Client: The target is a DinB-like domain-containing protein.

Target sequence: MILTSIGSYPDAMDQQARSLHGPWRLNPQSWSVTEYVCHVSDSLRTWAERMIGVVVTGTTDVDSFSPDELATARRYGASTLTGALWGLRKASQEWVEAFSSVRDPHSILIHRVRGPQSILEIARGNEHDALHHLWDLSRIQETCVTTD

Starting minibinder: MMEKMEINGVTVYIWEHDGLYYLDLEYVYDGKFYEQMVDTDEDDLEKAKKLAKEAVEAFLKYIDKNPEKFSSSGELMTLKELKKEAEK

Backbone model:
Amino acid sequence: MILTSIGSYPDAMDQQARSLHGPWRLNPQSWSVTEYVCHVSDSLRTWAERMIGVVVTGTTDVDSFSPDELATARRYGASTLTGALWGLRKASQEWVEAFSSVRDPHSILIHRVRGPQSILEIARGNEHDALHHLWDLSRIQETCVTTD
Amino acid sequence: MMEKMEINGVTVYIWEHDGLYYLDLEYVYDGKFYEQMVDTDEDDLEKAKKLAKEAVEAFLKYIDKNPEKFSSSGELMTLKELKKEAEK
């Protein structure tokens, strides 16, 4: 169930991150643990605001942005893991409240790149993104935690 | 559930969520890591696997035309959206 999955996601991410260090990354070109947490936080917060825009104003057109450019502009790499996890809890709360306020999950948002998507389709994508990045942390753990 | 395959040097992970299948494409080229998540909108694993080759071809074409737009997060796209971006 999407609401339960996203609502409990900060606990799952916190649990996964307990054995990790924020700067660890799978390879030099991929995001670190902290950067992944920041990314999911910003993704959830952004989509929550877009959903609220439909509820409050009827606005259905949403802009696109590059996740890598946002990560750089907001300096994810300079964040602490503890701070990022706290922010994720807030973003998750905002997302759950926003999705719960939508009366018709078949309402359409029109993304400048993706085109039209229902709020239900968007929510499924948000859940997939979050779960994918929980899996990314597990790969970092498998690579970085083990010492012989 | 997640399955893994390799197509043209791209690692493809297939996983299921809420009865729909997604592809997660990963590719390393010239010391850079490229990632793309694809919503297949398929509820059948074998149909989603058949789309994997098509998704990889579009992904590689996108990278070839836009090497500076790589992303370690891979914003989720439908296959149609990925093909559209690859044509730019």
């Amino acid at each position: 169930m999407i609401l339960t999955s996203i609502g409990s996601y900060p606990d799952a991410m916190d649990q996964q991150a307990r054995s990790l260090h924020g700067p660890w990354r799978l390879n030099p070109q991929s995001w670190s643990v902290t950067e992944y947490v920041c990314h999911v936080s910003d993704s959830l917060r952004t989509w929550a605001e877009r959903m609220i825009g439909v509820v409050v104003t009827g606005t259905t057109d949403v802009d696109s942005f590059s996740p890598d450019e946002l990560a750089t502009a907001r300096r994810y790499g300079a964040s602490t893991l503890t701070g990022a996890l706290w922010g994720l809890r807030k973003a998750s709360q905002e997302w759950v409240e926003a999705f719960s306020s939508v009366r018709d999950p078949h309402s359409i948002l029109i993304h400048r790149v993706r085109g039209p998507q229902s709020i239900l389709e968007i929510a499924r994508g948000n859940e997939h993104d979050a779960l994918h990045h929980l899996w990314d942390l597990s790969r970092i753990q498998e690579t970085c935690v083990t010492t012989d | 559930m997640m399955e893994k395959m390799e197509i043209n040097g791209v690692t493809v992970y297939i996983w299921e969520h809420d009865g729909l299948y997604y592809l997660d494409l990963e590719y390393v080229y010239d010391g850079k890591f490229y990632e793309q998540m694809v919503d297949t909108d398929e509820d059948d694993l074998e149909k989603a696997k058949k789309l994997a080759k098509e998704a990889v071809e579009a992904f590689l074409k996108y990278i070839d035309k836009n090497p500076e737009k790589f992303s370690s997060s891979g914003e989720l796209m439908t296959l149609k959206e990925l093909k559209k971006e690859a044509e730019k």

Consultant: All structures and effects discussed here are computer predictions, with no binding measurements behind them.

Client: What does S72K do? Binder Ser72 sits in a loop, against the target's Ser30 and Trp31, and hydrogen-bonds to Trp31.

Consultant: Computed binding goes down, so the starting design remains the baseline. The variant cannot be placed reliably on the target. Lysine may fit poorly in this version of the loop, but there are no contacts to confirm that.

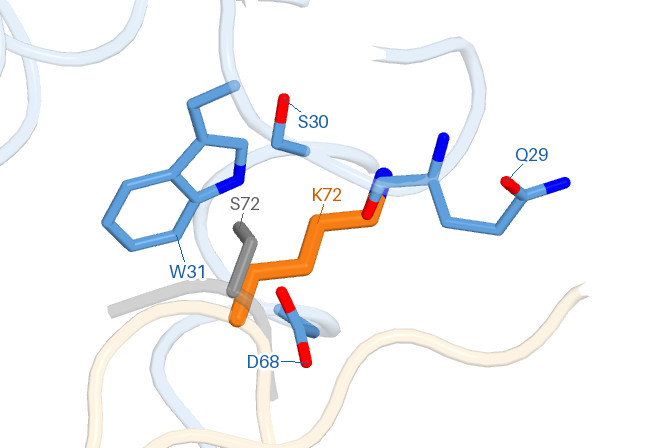
S72K near target Gln29, Ser30, Trp31 and Asp68, with the old side chain gray, the new one orange and target residues blue. The close-ups each come from a single predicted structure, whose polar contacts are dashed; the text goes by what most predictions agree on, which may be fewer bonds.

Client: And H17T, in the binder's second strand, where histidine rests on target Leu131?

Consultant: That is a predicted gain, and it becomes the baseline. Thr17 lies against target Glu127 and His128 and hydrogen-bonds to His128. Its short side chain probably suits the strand while putting a hydroxyl within reach of that ring.

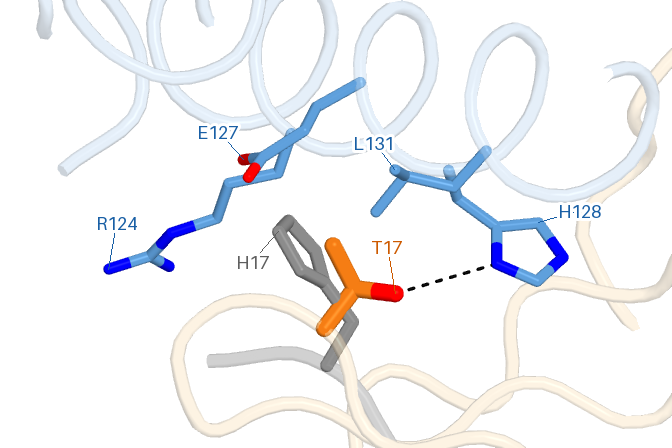
H17T beside target Glu127, His128 and Leu131.

Client: Binder Asp24, in the third strand, hydrogen-bonds to target His128 and His132. What happens with D24Q?

Consultant: The variant is predicted to bind far worse, and its position on the target is uncertain. Glutamine is longer and neutral, which suggests that the two histidines favor a short, negatively charged partner.

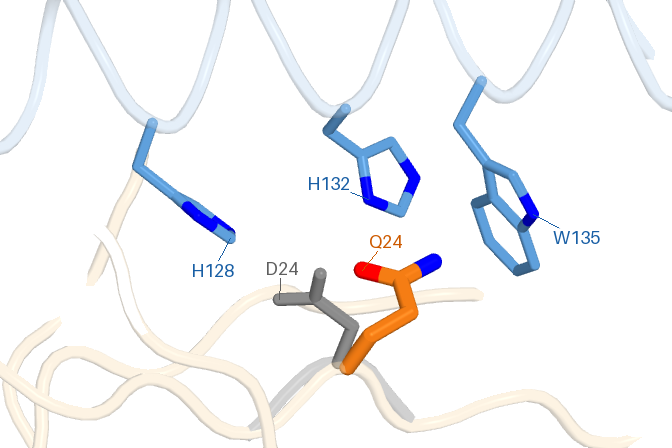
D24Q overlaid on the baseline pose, with target His128, His132 and Trp135.

Client: In the same strand, Tyr22 leans on target His128. How does Y22F fare?

Consultant: It outperforms the baseline in silico and is carried forward. Phe22 keeps the His128 contact and adds target Gly125. Without the hydroxyl, the ring may settle more easily against the helix, where glycine leaves room.

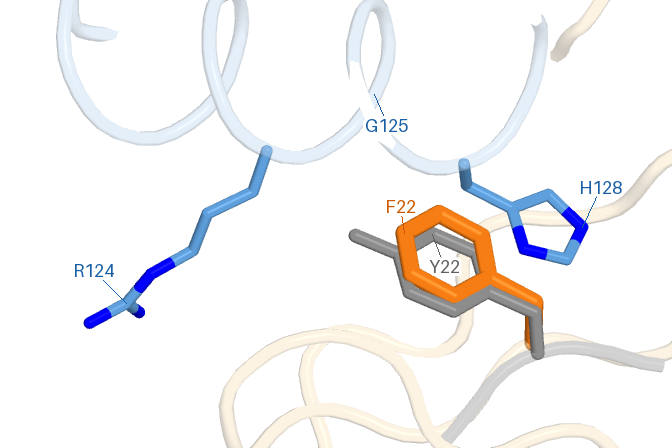
Y22F with target Arg124, Gly125 and His128.

Client: What about two loop mutations, D18N and E75L? Asp18 touches target Ile2 and lies near the similarly charged Glu127, while Glu75 only grazes target Ser64, Phe65 and His111.

Consultant: Together they give a large predicted loss, with no dependable bound arrangement. Any relief of charge repulsion is apparently outweighed, but neither mutation can be blamed individually.

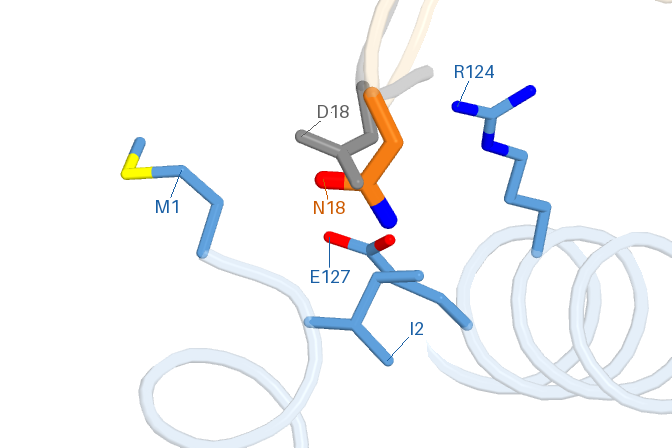
D18N overlaid on the baseline pose, near target Ile2, Arg124 and Glu127.

Client: What if D24F puts a ring where binder Asp24 bonds to target His128 and His132?

Consultant: Computed binding falls steeply, and the binder has no reliable placement. Phenylalanine cannot make those hydrogen bonds. Taken with the glutamine result, this suggests that aspartate's particular size and chemistry matter here.

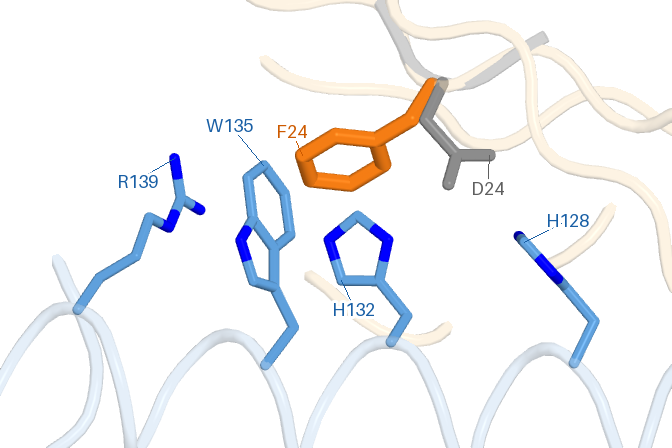
D24F overlaid on the baseline pose, with target His128, His132, Trp135 and Arg139.

Client: S73G removes a binder loop side chain that contacts target Trp31 and His39. What follows?

Consultant: The mutation is predicted to be helpful and joins the baseline. Gly73 merely brushes target Trp31, Tyr36 and His133, but neighboring binder Ser72 gains a hydrogen bond to the backbone of target Gln29. Glycine's flexibility may let the loop take a better shape.

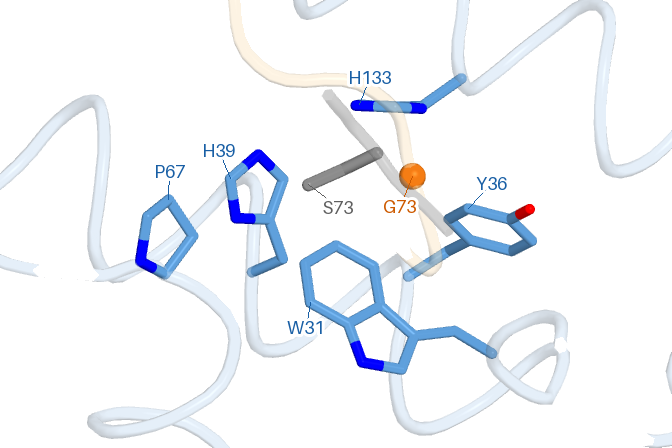
S73G among target Trp31, Tyr36, His39 and His133.

Client: Trp15, in the binder's second strand, covers target His128, Leu131, His132 and Trp135. What does W15S do?

Consultant: It underperforms in silico. Ser15 retains only a faint contact with His128, and the hydrogen bonds from binder Asp18 to target Ile2 and binder Ser72 to target Asp68 disappear. Serine is probably too small to cover this broad stretch of helix.

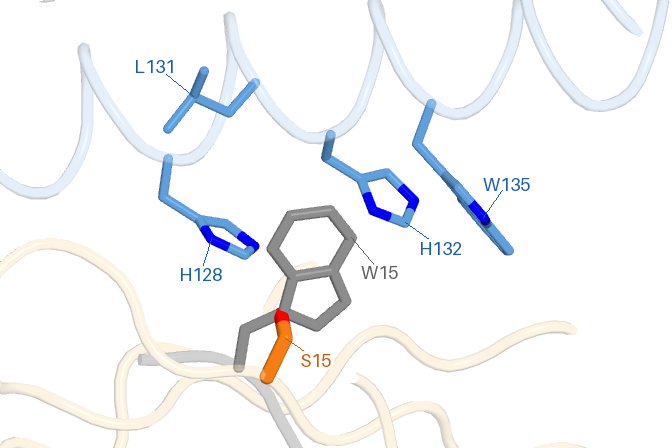
W15S facing target His128, Leu131, His132 and Trp135.

Client: And E81D, in the binder's second helix? Glu81 sits against target Val113 and Arg114.

Consultant: This variant is predicted to bind worse. Asp81 keeps Arg114 but loses Val113, and binder Phe70 comes away from target Gln29. Since the charge is unchanged, shorter reach is the likely cause.

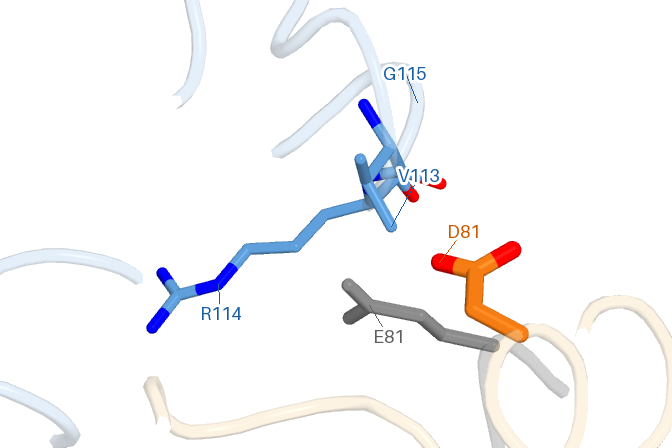
E81D beside target Val113, Arg114 and Gly115.

Client: How does S72K behave on the current baseline? Ser72 now touches target Ser30 and Trp31 and hydrogen-bonds to Asp68 and the Gln29 backbone.

Consultant: Here it is predicted to be harmless, with no clear benefit, so serine stays. Lys72 lies along target Gln29, Ser30 and Trp31 and bonds to Asp68 through its own backbone. The intervening mutations, perhaps the adjacent glycine, seem to make lysine tolerable. A mutation's effect can depend on its background.

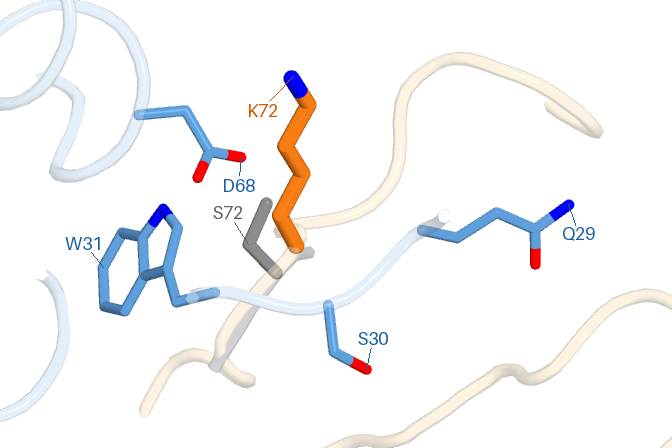
S72K with target Gln29, Ser30, Trp31 and Asp68.

Client: What about M2P? Met2, in a loop at the start of the binder, has no consistent target contact in the baseline.

Consultant: Computed binding goes down sharply. Pro2 does touch target Trp135, so the contacts do not explain it. Proline might disturb the local backbone, though that is conjecture.

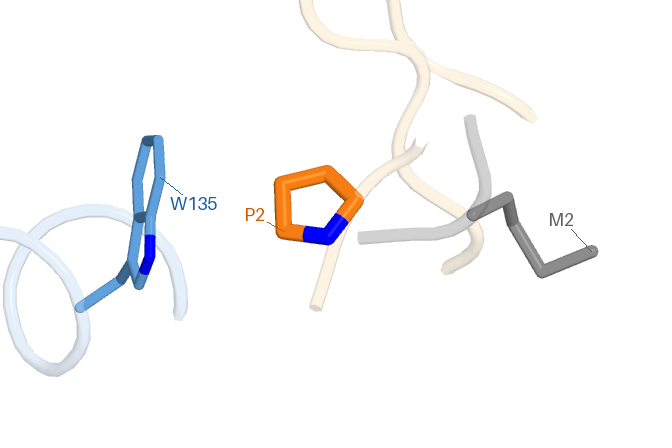
M2P next to target Trp135.

Client: Consider M37V with L76Y. Met37, in the fourth strand, contacts target Asp129 and His132. Leu76, in the fifth, rests on target Gly125 and bonds through its backbone to Arg114.

Consultant: The pair is predicted to be very harmful. Tyr76 keeps the old contacts and adds hydrogen bonds to target Arg114 and Gln117, whereas Val37 scarcely reaches target His128 and His132. Binder Asp18 and Ser72 also lose contacts. Lost methionine packing or crowding by tyrosine could be responsible, but their effects cannot be separated.

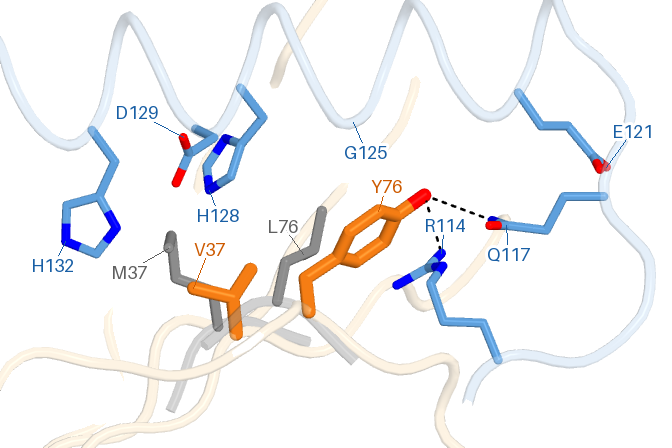
M37V and L76Y with target Arg114, Gln117, Gly125, Asp129 and His132.

Client: Does L20I change anything? That third-strand leucine lies against target Arg124.

Consultant: Computed binding is about the same, and the baseline keeps leucine. Ile20 also contacts Arg124, while binder Ser72 exchanges some contacts and Asp18 loses a hydrogen bond. Either hydrophobic shape seems adequate against the arginine.

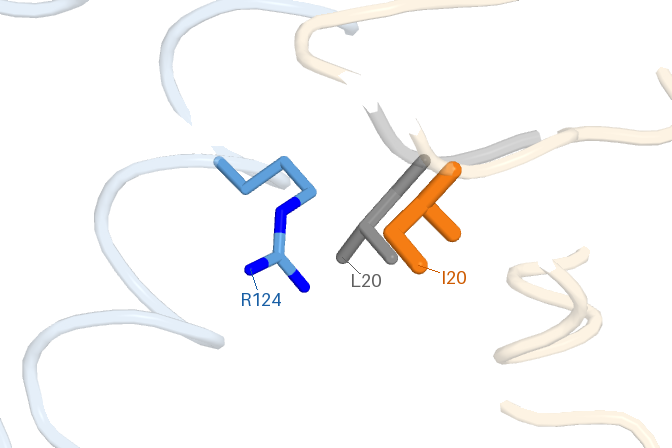
L20I beside target Arg124.

Client: And F22W with S72N? Phe22 touches target Gly125 and His128, and Ser72 still engages target Gln29, Ser30, Trp31 and Asp68.

Consultant: There is no clear predicted gain or loss, so neither is adopted. Trp22 has the same partners as phenylalanine. Asn72 preserves the loop contacts and adds a bond to the backbone of target Trp31, while binder Asp18 loses target Ile2. Both mutations look tolerable, although opposing effects could be cancelling.

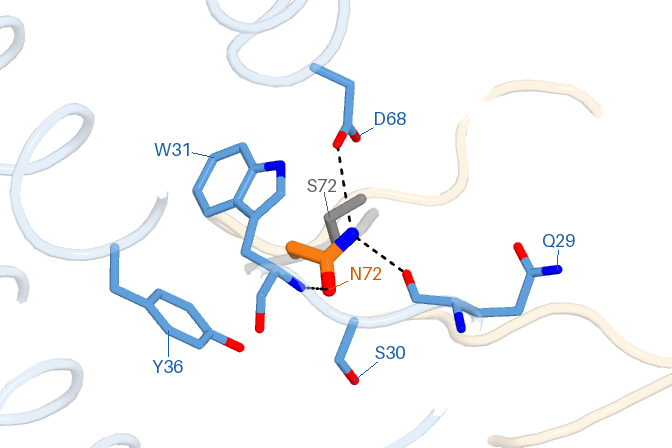
S72N among target Gln29, Ser30, Trp31 and Asp68.

Client: In the second helix, what do E81R and E85Q do together? Glu81 contacts target Val113 and Arg114, and Glu85 just skims Val113.

Consultant: They produce a predicted loss. Arg81 keeps both partners and adds a bond to the Val113 backbone, while Gln85 stays peripheral. A positive charge beside target Arg114 may be unfavorable, and binder Asp18, Phe70 and Ser72 each lose a contact. Neither mutation's share is isolated.

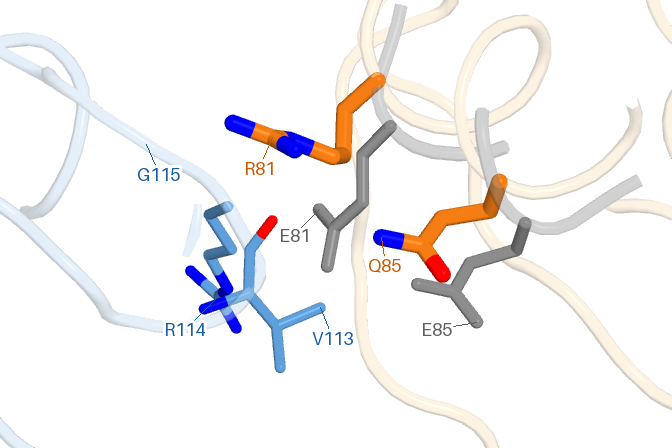
E81R and E85Q near target Val113, Arg114 and Gly115.

Client: What about D39Q with D41Q? Asp39, in the fourth strand, lightly touches target Gln117, and Asp41, in the following loop, is close to target Glu121.

Consultant: Computed binding goes up, and both enter the baseline. Gln39 hydrogen-bonds to the backbone of Glu121, and Gln41 bonds to that residue too. The pair probably replaces repulsion between acids with favorable polar contacts, though the credit cannot be divided.

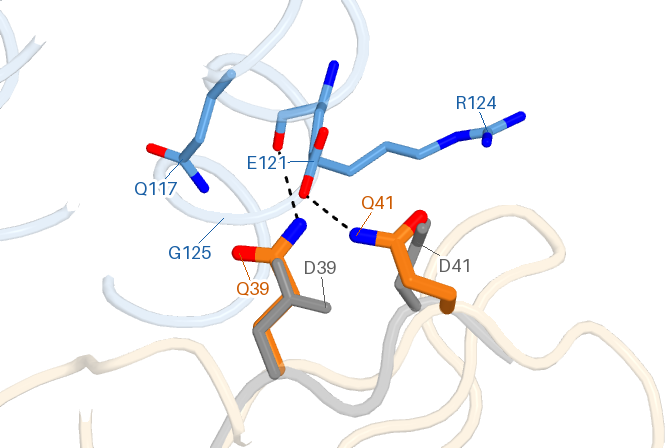
D39Q and D41Q with target Gln117, Glu121 and Arg124.

Client: How does Q39W fare, replacing the glutamine that bonds to the backbone of target Glu121?

Consultant: It underperforms the baseline in silico. Trp39 spreads over target Arg114, Gln117, Glu121 and Gly125, and salt bridges form elsewhere. However, the Glu121 backbone bond is gone, and binder Asp24 loses its hold on target His128. The bulky ring may shift the binder away from more valuable interactions.

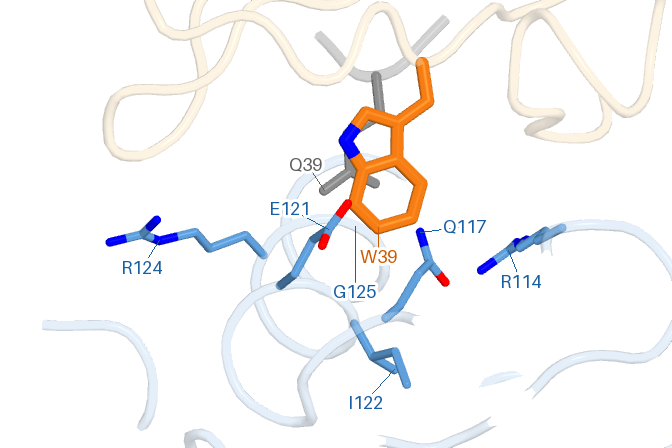
Q39W among target Arg114, Gln117, Glu121 and Gly125.

Client: Which design is best overall?

Consultant: The one carrying H17T, Y22F, S73G, D39Q and D41Q. It is predicted to bind far better than the starting design, and its interface is modelled with confidence.

Final sequence: MMEKMEINGVTVYIWETDGLYFLDLEYVYDGKFYEQMVQTQEDDLEKAKKLAKEAVEAFLKYIDKNPEKFSSGGELMTLKELKKEAEK

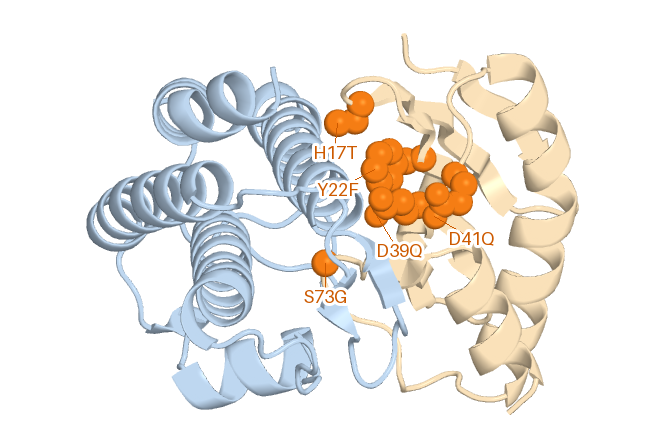
The whole final complex, with the target pale blue, the binder pale orange and side chains that differ from the start as orange spheres.

Client: So what does this target want from a binder?

Consultant: The predictions favor a sheet laid against the target's helical surface from Glu121 to Arg139, centered on His128 and His132. On the binder, that means aspartate at 24 to bond with both histidines, a broad aromatic side chain at 15, a small hydrogen-bonding residue at 17, and phenylalanine in preference to tyrosine at 22. Leucine or isoleucine serves at 20.

Around that center, they favor neutral glutamines at 39 and 41 facing target Glu121, glycine at 73 in the loop by target Trp31, and the reach of glutamate at 81 toward target Val113 and Arg114.

They argue against glutamine or phenylalanine at 24, serine at 15, proline at 2 and tryptophan at 39, and against the pairs D18N with E75L, M37V with L76Y, and E81R with E85Q. Extra contacts alone do not ensure a predicted gain, particularly when existing hydrogen bonds are lost along the way.